The target here was protein-L-isoaspartate O-methyltransferase from Bacteroidota (possibly just one domain of it), an enzyme family known for repairing damaged aspartate and asparagine residues in proteins. Everything below, structures and outcomes alike, was computed rather than measured: each verdict on binding is a prediction resting on how a modelled interface was judged.

Target sequence: MNDDIEQREARLKVIERIAKKNDFRADVMAAMEAVERHKFIAEHQQEKAYRDKPLPIDAGQTISQITTVAAQTNLLDLQKGQKVLEIGTGSGYQTAILLELGYEVYSMERIEKLHLLARENLNKTGYDKAVLVYGDGFEGLPQYAPYDGILITCAAPEIPEKLKEQLAIGGRMVVPVGVYLQKMTVVERISKDDYHTSFEGHYHFVPMLKGKISDI

Starting binder, a 67-residue minibinder: MKLEVDYESLTEEQREMVAEFMEVFEMYDKARKEYGDDVIIHNISLPVLKKALDRFMKENGIEYILR

The predicted pose of the binder on its target:
């Protein structure tokens, strides 16, 4: 089995199906075609890489369904060169998608093992331009604020107020909100003190948790 | 799918959560007719959805039947 050819064919096929079923931006779909998702997945799960399903990664975490990655990226509604903060680097797959789109990417991971995994995956795939930070996602990265987009890939119990404050005016935060089931929530900063909030369906994500973890 | 629960015993907050679950189950009933029971929508599989409902019900002391 030639992994590059067969994996590429499977990737293009699933992305084509996703594009036909959804009204996602063409540049997002092109980025999804370009980034080799299977390189962000454990070797024993390579066969499942393009089945459009969430898959487990280390530390009880997951890589999201391909369609979910596309949907969150589409909701950010950013343009090349704009600045994005990602909360929950995970395997680095979503990070690579943001880099492929030409964004200036900052990404936080609270679990040290995943932070190191993502760094390895991103380096070996050539997506090494992100600023990767091991830290508490609820704090954000105020030293690099403001952000044109904030993307949260874990379930927040409520809209994170510190992260809202780090949005540029006109910027958007995409966050799954809720304890049991999540509402995909888009928070747009209209002005210094005014925000608009909208909901984009129900999802399921791993919990967003406070602090940092070094031994799992 | 059909949920049996004593709605009058629920708080308003609990009724809202039940309504959200039933909305998602309804979406699944629609999708599974076309794609089968193993369909995944928005990171949600049917087993994931059932587990989330059960967790909510258990943590809130709510007895229920899902058919």
């Amino acid at each position: 089995m030639n992994d590059d050819i067969e994996q590429r064919e499977a990737r293009l096929k699933v992305i084509e199906r996703i594009a036909k079923k959804n009204d996602f931006r063409a540049d997002v779909m092109a980025a999804m075609e370009a980034v080799e998702r299977h390189k962000f997945i454990a070797e024993h799960q390579q066969e499942k890489a393009y089945r459009d399903k969430p898959l487990p990664i280390d530390a009880g975490q997951t890589i999201s369904q391909i369609t979910t990655v596309a949907a969150q990226t589409n909701l950010l509604d950013l343009q090349k060169g704009q600045k994005v903060l990602e909360i929950g680097t995970g395997s680095g797959y979503q990070t690579a998608i943001l880099l492929e789109l030409g964004y200036e990417v900052y990404s936080m991971e609270r679990i040290e093992k995943l932070h190191l995994l993502a760094r390895e995956n991103l380096n070996k795939t050539g997506y090494d331009k992100a600023v990767l930070v091991y830290g508490d996602g609820f704090e954000g990265l105020p030293q690099y604020a403001p952000y044109d987009g904030i993307l949260i890939t874990c379930a927040a119990p409520e809209i994170p107020e510190k992260l809202k404050e780090q949005l540029a005016i006109g910027g958007r935060m995409v966050v799954p909100v809720g304890v049991y089931l999540q509402k995909m929530t888009v928070v747009e900063r209209i002005s210094k003190d005014d925000y608009h909030t909208s909901f984009e369906g129900h999802y399921h994500f791993v919990p967003m948790l406070k602090g940092k973890i070094s031994d799992i | 799918m059909k949920l049996e629960v004593d709605y009058e015993s629920l708080t308003e907050e609990q009724r809202e959560m039940v309504a959200e679950f039933m909305e998602v189950f309804e979406m699944y009933d629609k999708a599974r007719k076309e794609y089968g029971d193993d369909v995944i929508i928005h990171n949600i599989s049917l087993p994931v959805l059932k587990k989330a409902l059960d967790r909510f019900m258990k943590e809130n002391g709510i007895e229920y039947i899902l058919r």

The starting design sat on the target with two helices and the loop between them. On helix 1, the binder's Met17, Phe21 and Val24 lay against the target's Leu181, with Phe21 also touching Tyr180 and Val24 touching His202. Glu20 paired with the target's Lys183 and hydrogen-bonded to His202, and Tyr35 rested on Lys21. In the loop, Ile40 covered Lys53, Pro54 and Gln65, while His42 and Asn43 formed a network of hydrogen bonds with Ser64, Gln65, Thr68, His202 and His204. Ile44 sat against Tyr203 and His204. On helix 2, Val48 met His204, Leu49 met Leu181, and Arg55, Phe56 and Glu59 gathered around Tyr180.

The first candidate carried Arg55→Pro, on helix 2. Predicted binding was weaker, so the starting design remained the best design so far. Arg55 had lain against the target's Tyr180 and hydrogen-bonded to the backbone of Val179; Pro55 kept only a trace of contact with Tyr180, and the binder's Phe21 lost its own contact there. Proline is a poor fit inside a helix and has no long side chain to offer, which probably explains the loss.

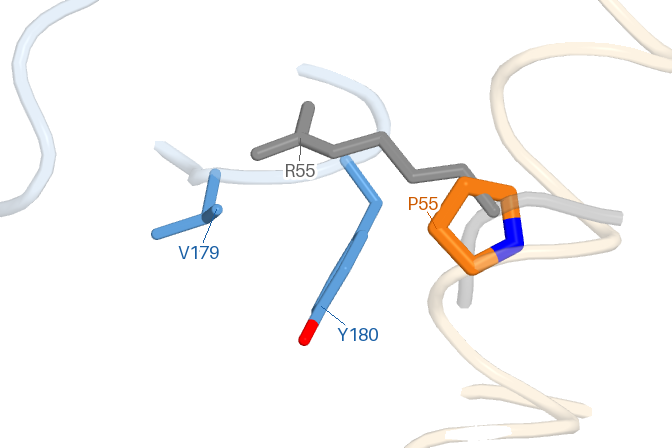
Close-up of Arg55→Pro, with the old side chain in gray, the new one in orange and the target's Val179 and Tyr180 in blue. Here and below, any dashes link polar atoms that lie close in one sampled model; a bond that most other predictions lack is treated as absent in the text.

The next candidate combined Phe21→Leu on helix 1 with Ile44→Ala in the loop. It came out with a large predicted loss and was dropped. Leu21 still touched the target's Leu181 but no longer Tyr180, and Ala44 lost Tyr203 and kept only a faint contact with His204. Three neighboring contacts went too: Glu20's hydrogen bond to His202, Val24's contact with Leu181 and the His42 backbone bond to Gln65. Both edits removed nonpolar bulk, a likely reason for the drop, but their shares can't be separated.

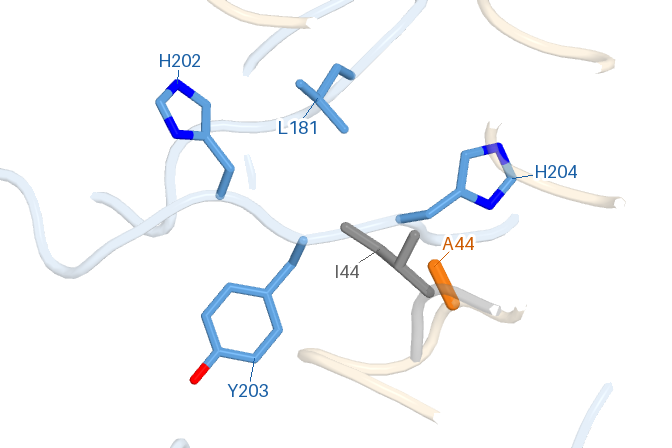
Close-up of Ile44→Ala, with the target's Leu181, His202, Tyr203 and His204.

Then came Tyr35→Glu, near the end of helix 1, together with Arg55→Lys on helix 2. This pair is predicted to boost binding, and both edits were carried forward. Tyr35 had simply rested on the target's Lys21, whereas Glu35 formed a salt bridge with it. Lys55 gave up the hydrogen bond to the Val179 backbone but stayed against Tyr180. The new pairing of opposite charges may have helped, though nothing here isolated it from the edit at 55.

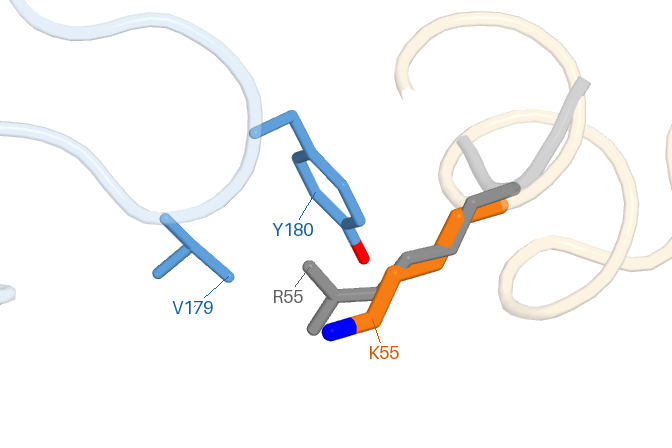
Close-up of Arg55→Lys, with the target's Val179 and Tyr180.

With those two in place, a candidate tried Lys55→Glu and Glu59→Ser, both on helix 2 beside the target's Tyr180. The result was a predicted loss, and neither edit was kept. Glu55 still touched Tyr180 despite its reversed charge. Ser59 held the hydrogen bond to Tyr180 but lost the broader contact Glu59 had made, and Leu49 came away from Leu181. Serine's smaller size probably contributed; what the charge swap at 55 did remains open.

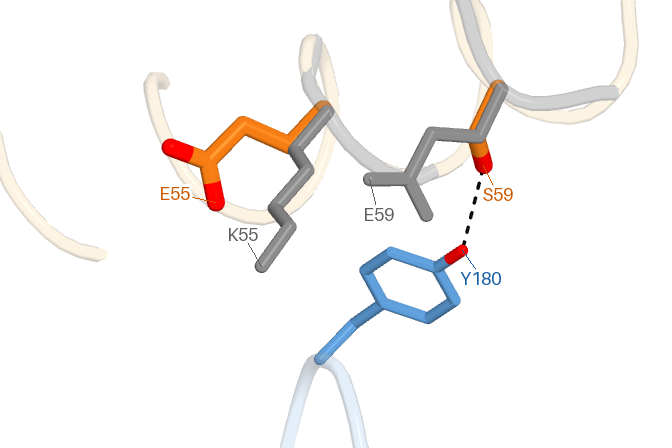
Close-up of Glu59→Ser and Lys55→Glu, with the target's Tyr180.

Ile40→Asp in the loop and Glu59→Asp on helix 2 were tested together next. Predicted binding was about unchanged, so the best design so far stayed as it was. Asp40 exchanged a greasy contact with the target's Lys53 for a salt bridge, kept Pro54 and the backbone hydrogen bond to Gln65, and lost its side-chain contact with Gln65. Asp59 kept both the hydrogen bond and the contact with Tyr180. The charge gained at 40 may have roughly paid for the nonpolar surface given up.

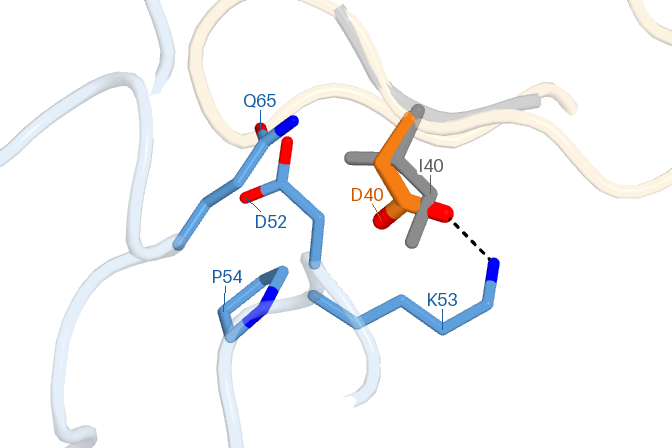
Close-up of Ile40→Asp, with the target's Asp52, Lys53, Pro54 and Gln65.

Another two-part candidate paired Ile40→Val with Ile44→Met, both in the loop. Predicted binding was stronger, and both edits joined the best design so far. Val40 kept Lys53, Gln65 and its backbone hydrogen bond but let go of the target's Pro54. Met44 kept Tyr203 and His204 and added Leu181, just as the binder's Leu49 lost that same residue. Both positions stayed nonpolar, but the mixed contact changes don't show where the gain came from.

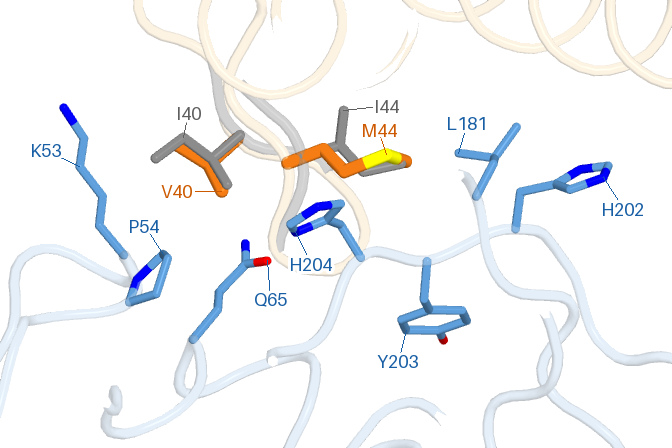
Close-up of Ile40→Val and Ile44→Met, with the target's Lys53, Pro54, Gln65, Leu181, His202, Tyr203 and His204.

His42→Phe, in the middle of the loop, was tried alone. It is predicted to diminish binding, and His42 was retained. Phe42 still covered the target's His202 and Tyr203 and kept the backbone-to-backbone bond with His204. It lost the side-chain hydrogen bond to the His202 backbone and the backbone bond to Gln65, and Asn43 next door lost its bonds to Ser64 and Thr68. Phenylalanine's side chain can't hydrogen-bond, but the wider disturbance of the loop's polar network seems the better explanation.

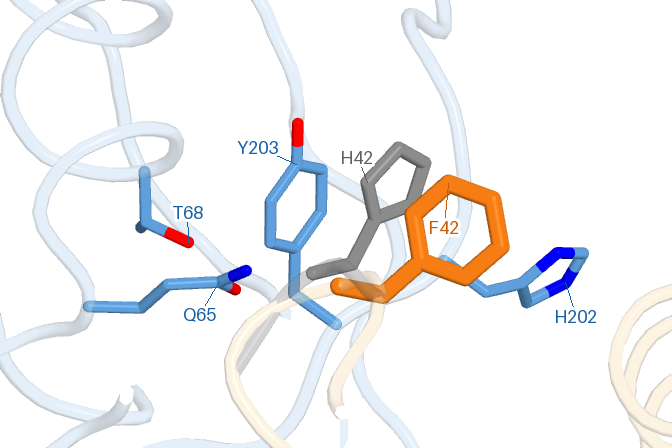
Close-up of His42→Phe, with the target's Gln65, Thr68, His202 and Tyr203.

Ala52→Ile, on helix 2, left predicted binding about level and was not adopted. Ala52 had only grazed the target's Tyr180 and His204, while the larger Ile52 made proper contact with both. Yet Phe21 lost Tyr180 and Val48 lost His204. The added bulk seems to have taken over contacts its neighbors already made.

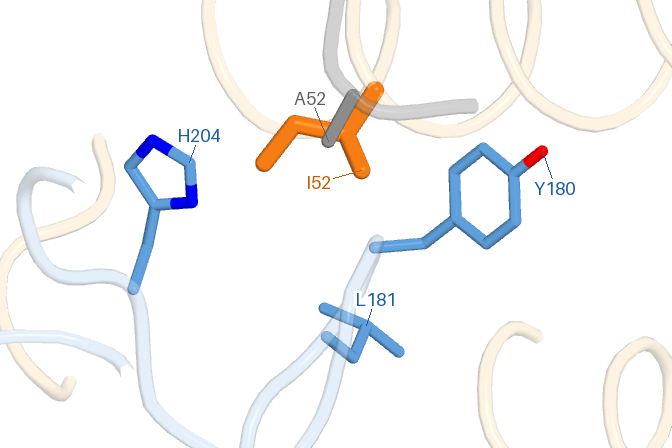
Close-up of Ala52→Ile, with the target's Tyr180, Leu181 and His204.

Glu20→Arg on helix 1 came with Ile41→Leu in the loop, and the pair brought a predicted loss, so neither went forward. Glu20 had formed a salt bridge with the target's Lys183 and a hydrogen bond to His202. Arg20 still lay against His202 but put a positive charge near the positive Lys183, a likely source of trouble. Position 41 had only a slight contact with Gln65 before and after, and Asn43 lost its hydrogen bond to Thr68.

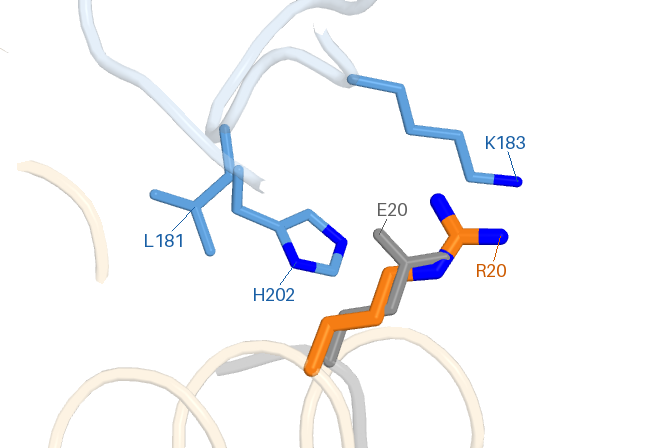
Close-up of Glu20→Arg, with the target's Leu181, Lys183 and His202.

Position 42 came up again with His42→Gly. This time there was no real predicted change, and the best design so far kept its histidine. Gly42 lost everything the side chain had done at the target's His202 and Tyr203, but the backbone bonds to Gln65 and His204 survived. Set beside Phe42, this suggests that keeping the loop's backbone bonds mattered more than filling the space.

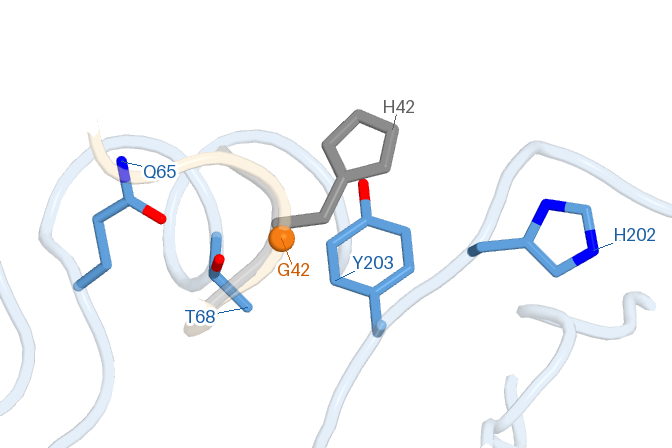
Close-up of His42→Gly, with the target's Gln65, Thr68, His202 and Tyr203.

Glu26→Asp, on helix 1, was predicted to bind about as well as before and was not carried forward. Neither residue had a steady contact with the target, and the charge was the same, so there was little at the interface to alter.

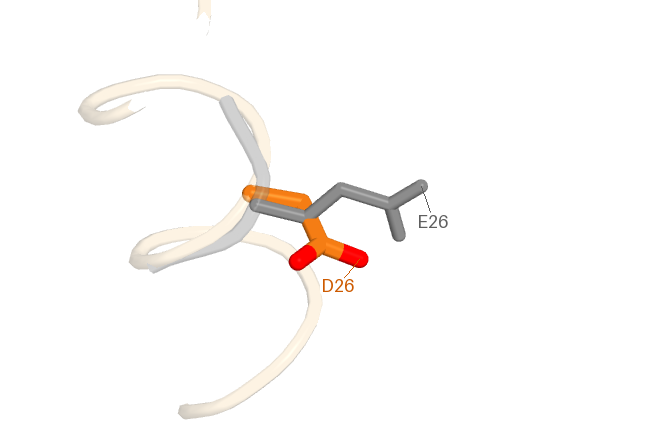
Close-up of Glu26→Asp, with no target residue close enough to be drawn.

The following candidate joined Phe21→Glu on helix 1 to Asn43→Thr in the loop. It suffered a large predicted loss and was rejected. Phe21 had covered the target's Tyr180 and Leu181, and Asn43 had bonded with Ser64, Gln65, Thr68 and His204. Neither replacement settled into a placement the model could be trusted on, so their new contacts can't be described. A charged group replacing an aromatic one beside Leu181 is a plausible culprit, but the edit at 43 can't be cleared.

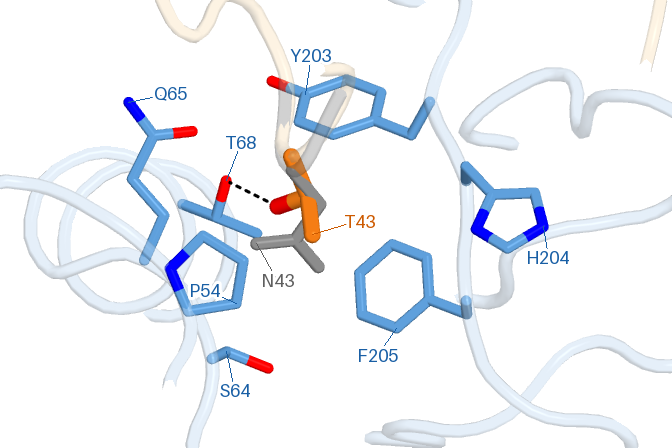
Close-up of Asn43→Thr, with the target's Pro54, Ser64, Gln65, Thr68, Tyr203, His204 and Phe205.

Met44→Ile put the original loop residue back, by itself. Predicted binding held steady, and Met44 stayed. Ile44 lost the target's Leu181 but kept Tyr203 and His204, while the binder's Leu49 regained Leu181. One nonpolar contact apparently stood in for the other.

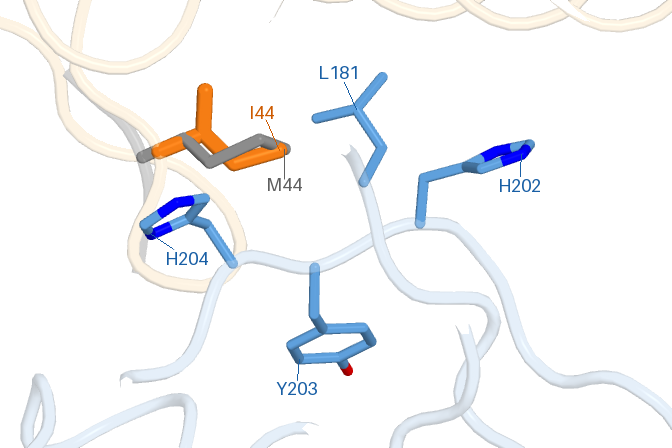
Close-up of Met44→Ile, with the target's Leu181, His202, Tyr203 and His204.

Glu23→Asp, on helix 1, also made next to no predicted difference and was left out. Glu23 had only brushed the target's His202, and the shorter Asp23 had no steady contact at all. So slight a contact was probably worth little.

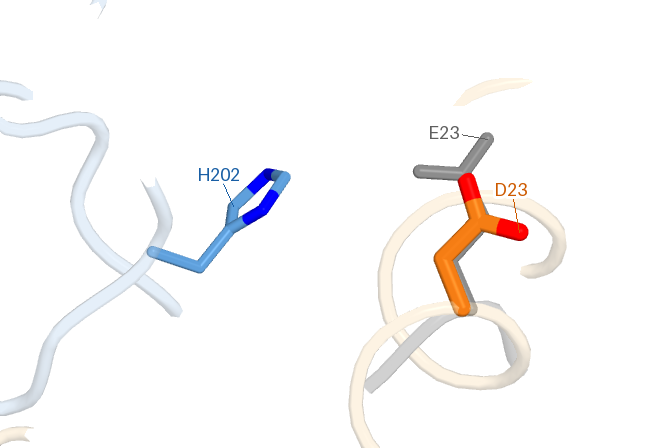
Close-up of Glu23→Asp, with the target's His202.

Phe21→Met on helix 1 and His42→Glu in the loop were then combined. Predicted binding was far weaker, and both were discarded. Met21 kept the target's Leu181 but lost Tyr180. Glu42 kept its side-chain bond to the His202 backbone and its contact with Tyr203, yet the backbone bonds to Gln65 and His204 disappeared, as did Asn43's bonds to Ser64 and Thr68. Val40 gained Pro54, evidently not enough to compensate. Lost aromatic contact and a disrupted loop could both have contributed.

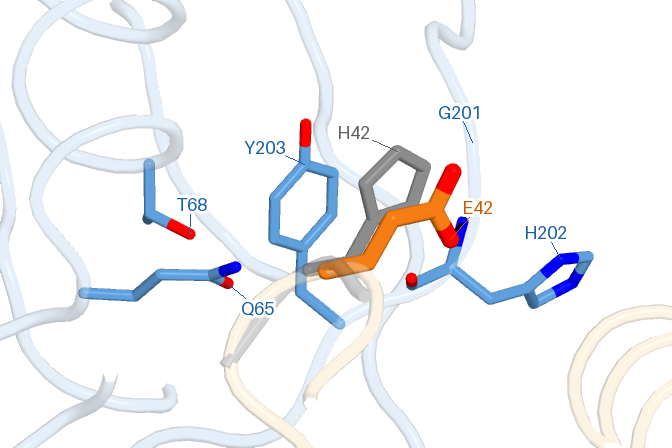
Close-up of His42→Glu, with the target's Gln65, Thr68, Gly201, His202 and Tyr203.

Met57→Ala, on helix 2, was tested alone. It gave a predicted gain and was kept. Neither Met57 nor Ala57 had a steady contact with the target. Elsewhere, the binder's Met17 touched Tyr180 and Leu181 and Val40 regained Pro54, while Asn43 lost a backbone bond to Thr68. The contacts don't explain how a residue away from the interface brought this about.

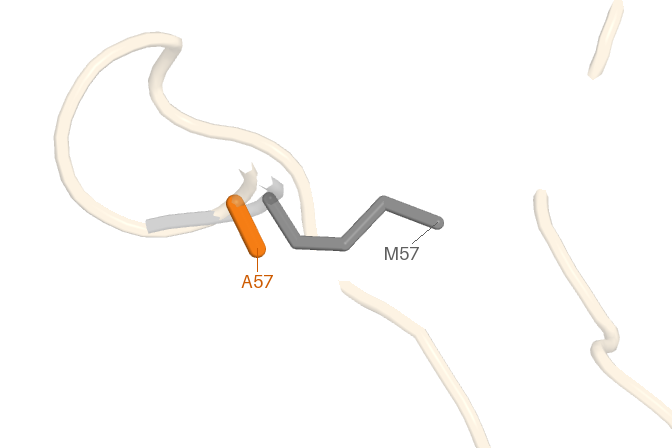
Close-up of Met57→Ala, with no target residue close enough to be drawn.

That last candidate was the best overall, with a large predicted gain over the starting design. It carried Tyr35→Glu, Ile40→Val, Ile44→Met, Arg55→Lys and Met57→Ala.

Final binder: MKLEVDYESLTEEQREMVAEFMEVFEMYDKARKEEGDDVVIHNMSLPVLKKALDKFAKENGIEYILR

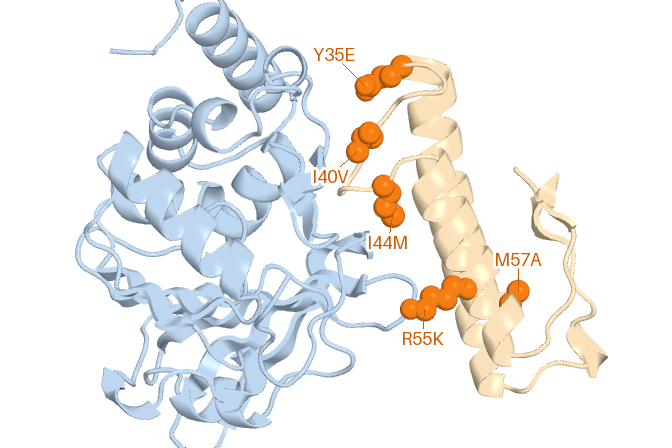
The whole final complex, with the target in pale blue, the binder in pale orange and the side chains that differ from the start as orange spheres.

So what did this target want from a binder? The predictions favored an aromatic residue at 21, against the target's Tyr180 and Leu181: Leu, Met and Glu there all appeared in candidates with large predicted losses, though always beside a second edit. Position 44 favored a nonpolar side chain of some size, with Ile and Met about equal and Ala seen only in a losing pair. Position 40 accepted Val or, in a neutral pair, Asp near Lys53.

In the loop, the predictions favored leaving the hydrogen bonds around Gln65, His202 and His204 undisturbed. Gly at 42 was tolerated and Phe was not, while Asn43 looked worth keeping, though it was never tested alone. Acidic residues suited positions 20 and 35, facing Lys183 and Lys21, but both were changed only in pairs. Around Tyr180, Lys served well at 55 and Glu or Asp at 59, whereas proline at 55 was best avoided. Finally, Ala57 was a reminder that a residue without target contacts could still shift the prediction.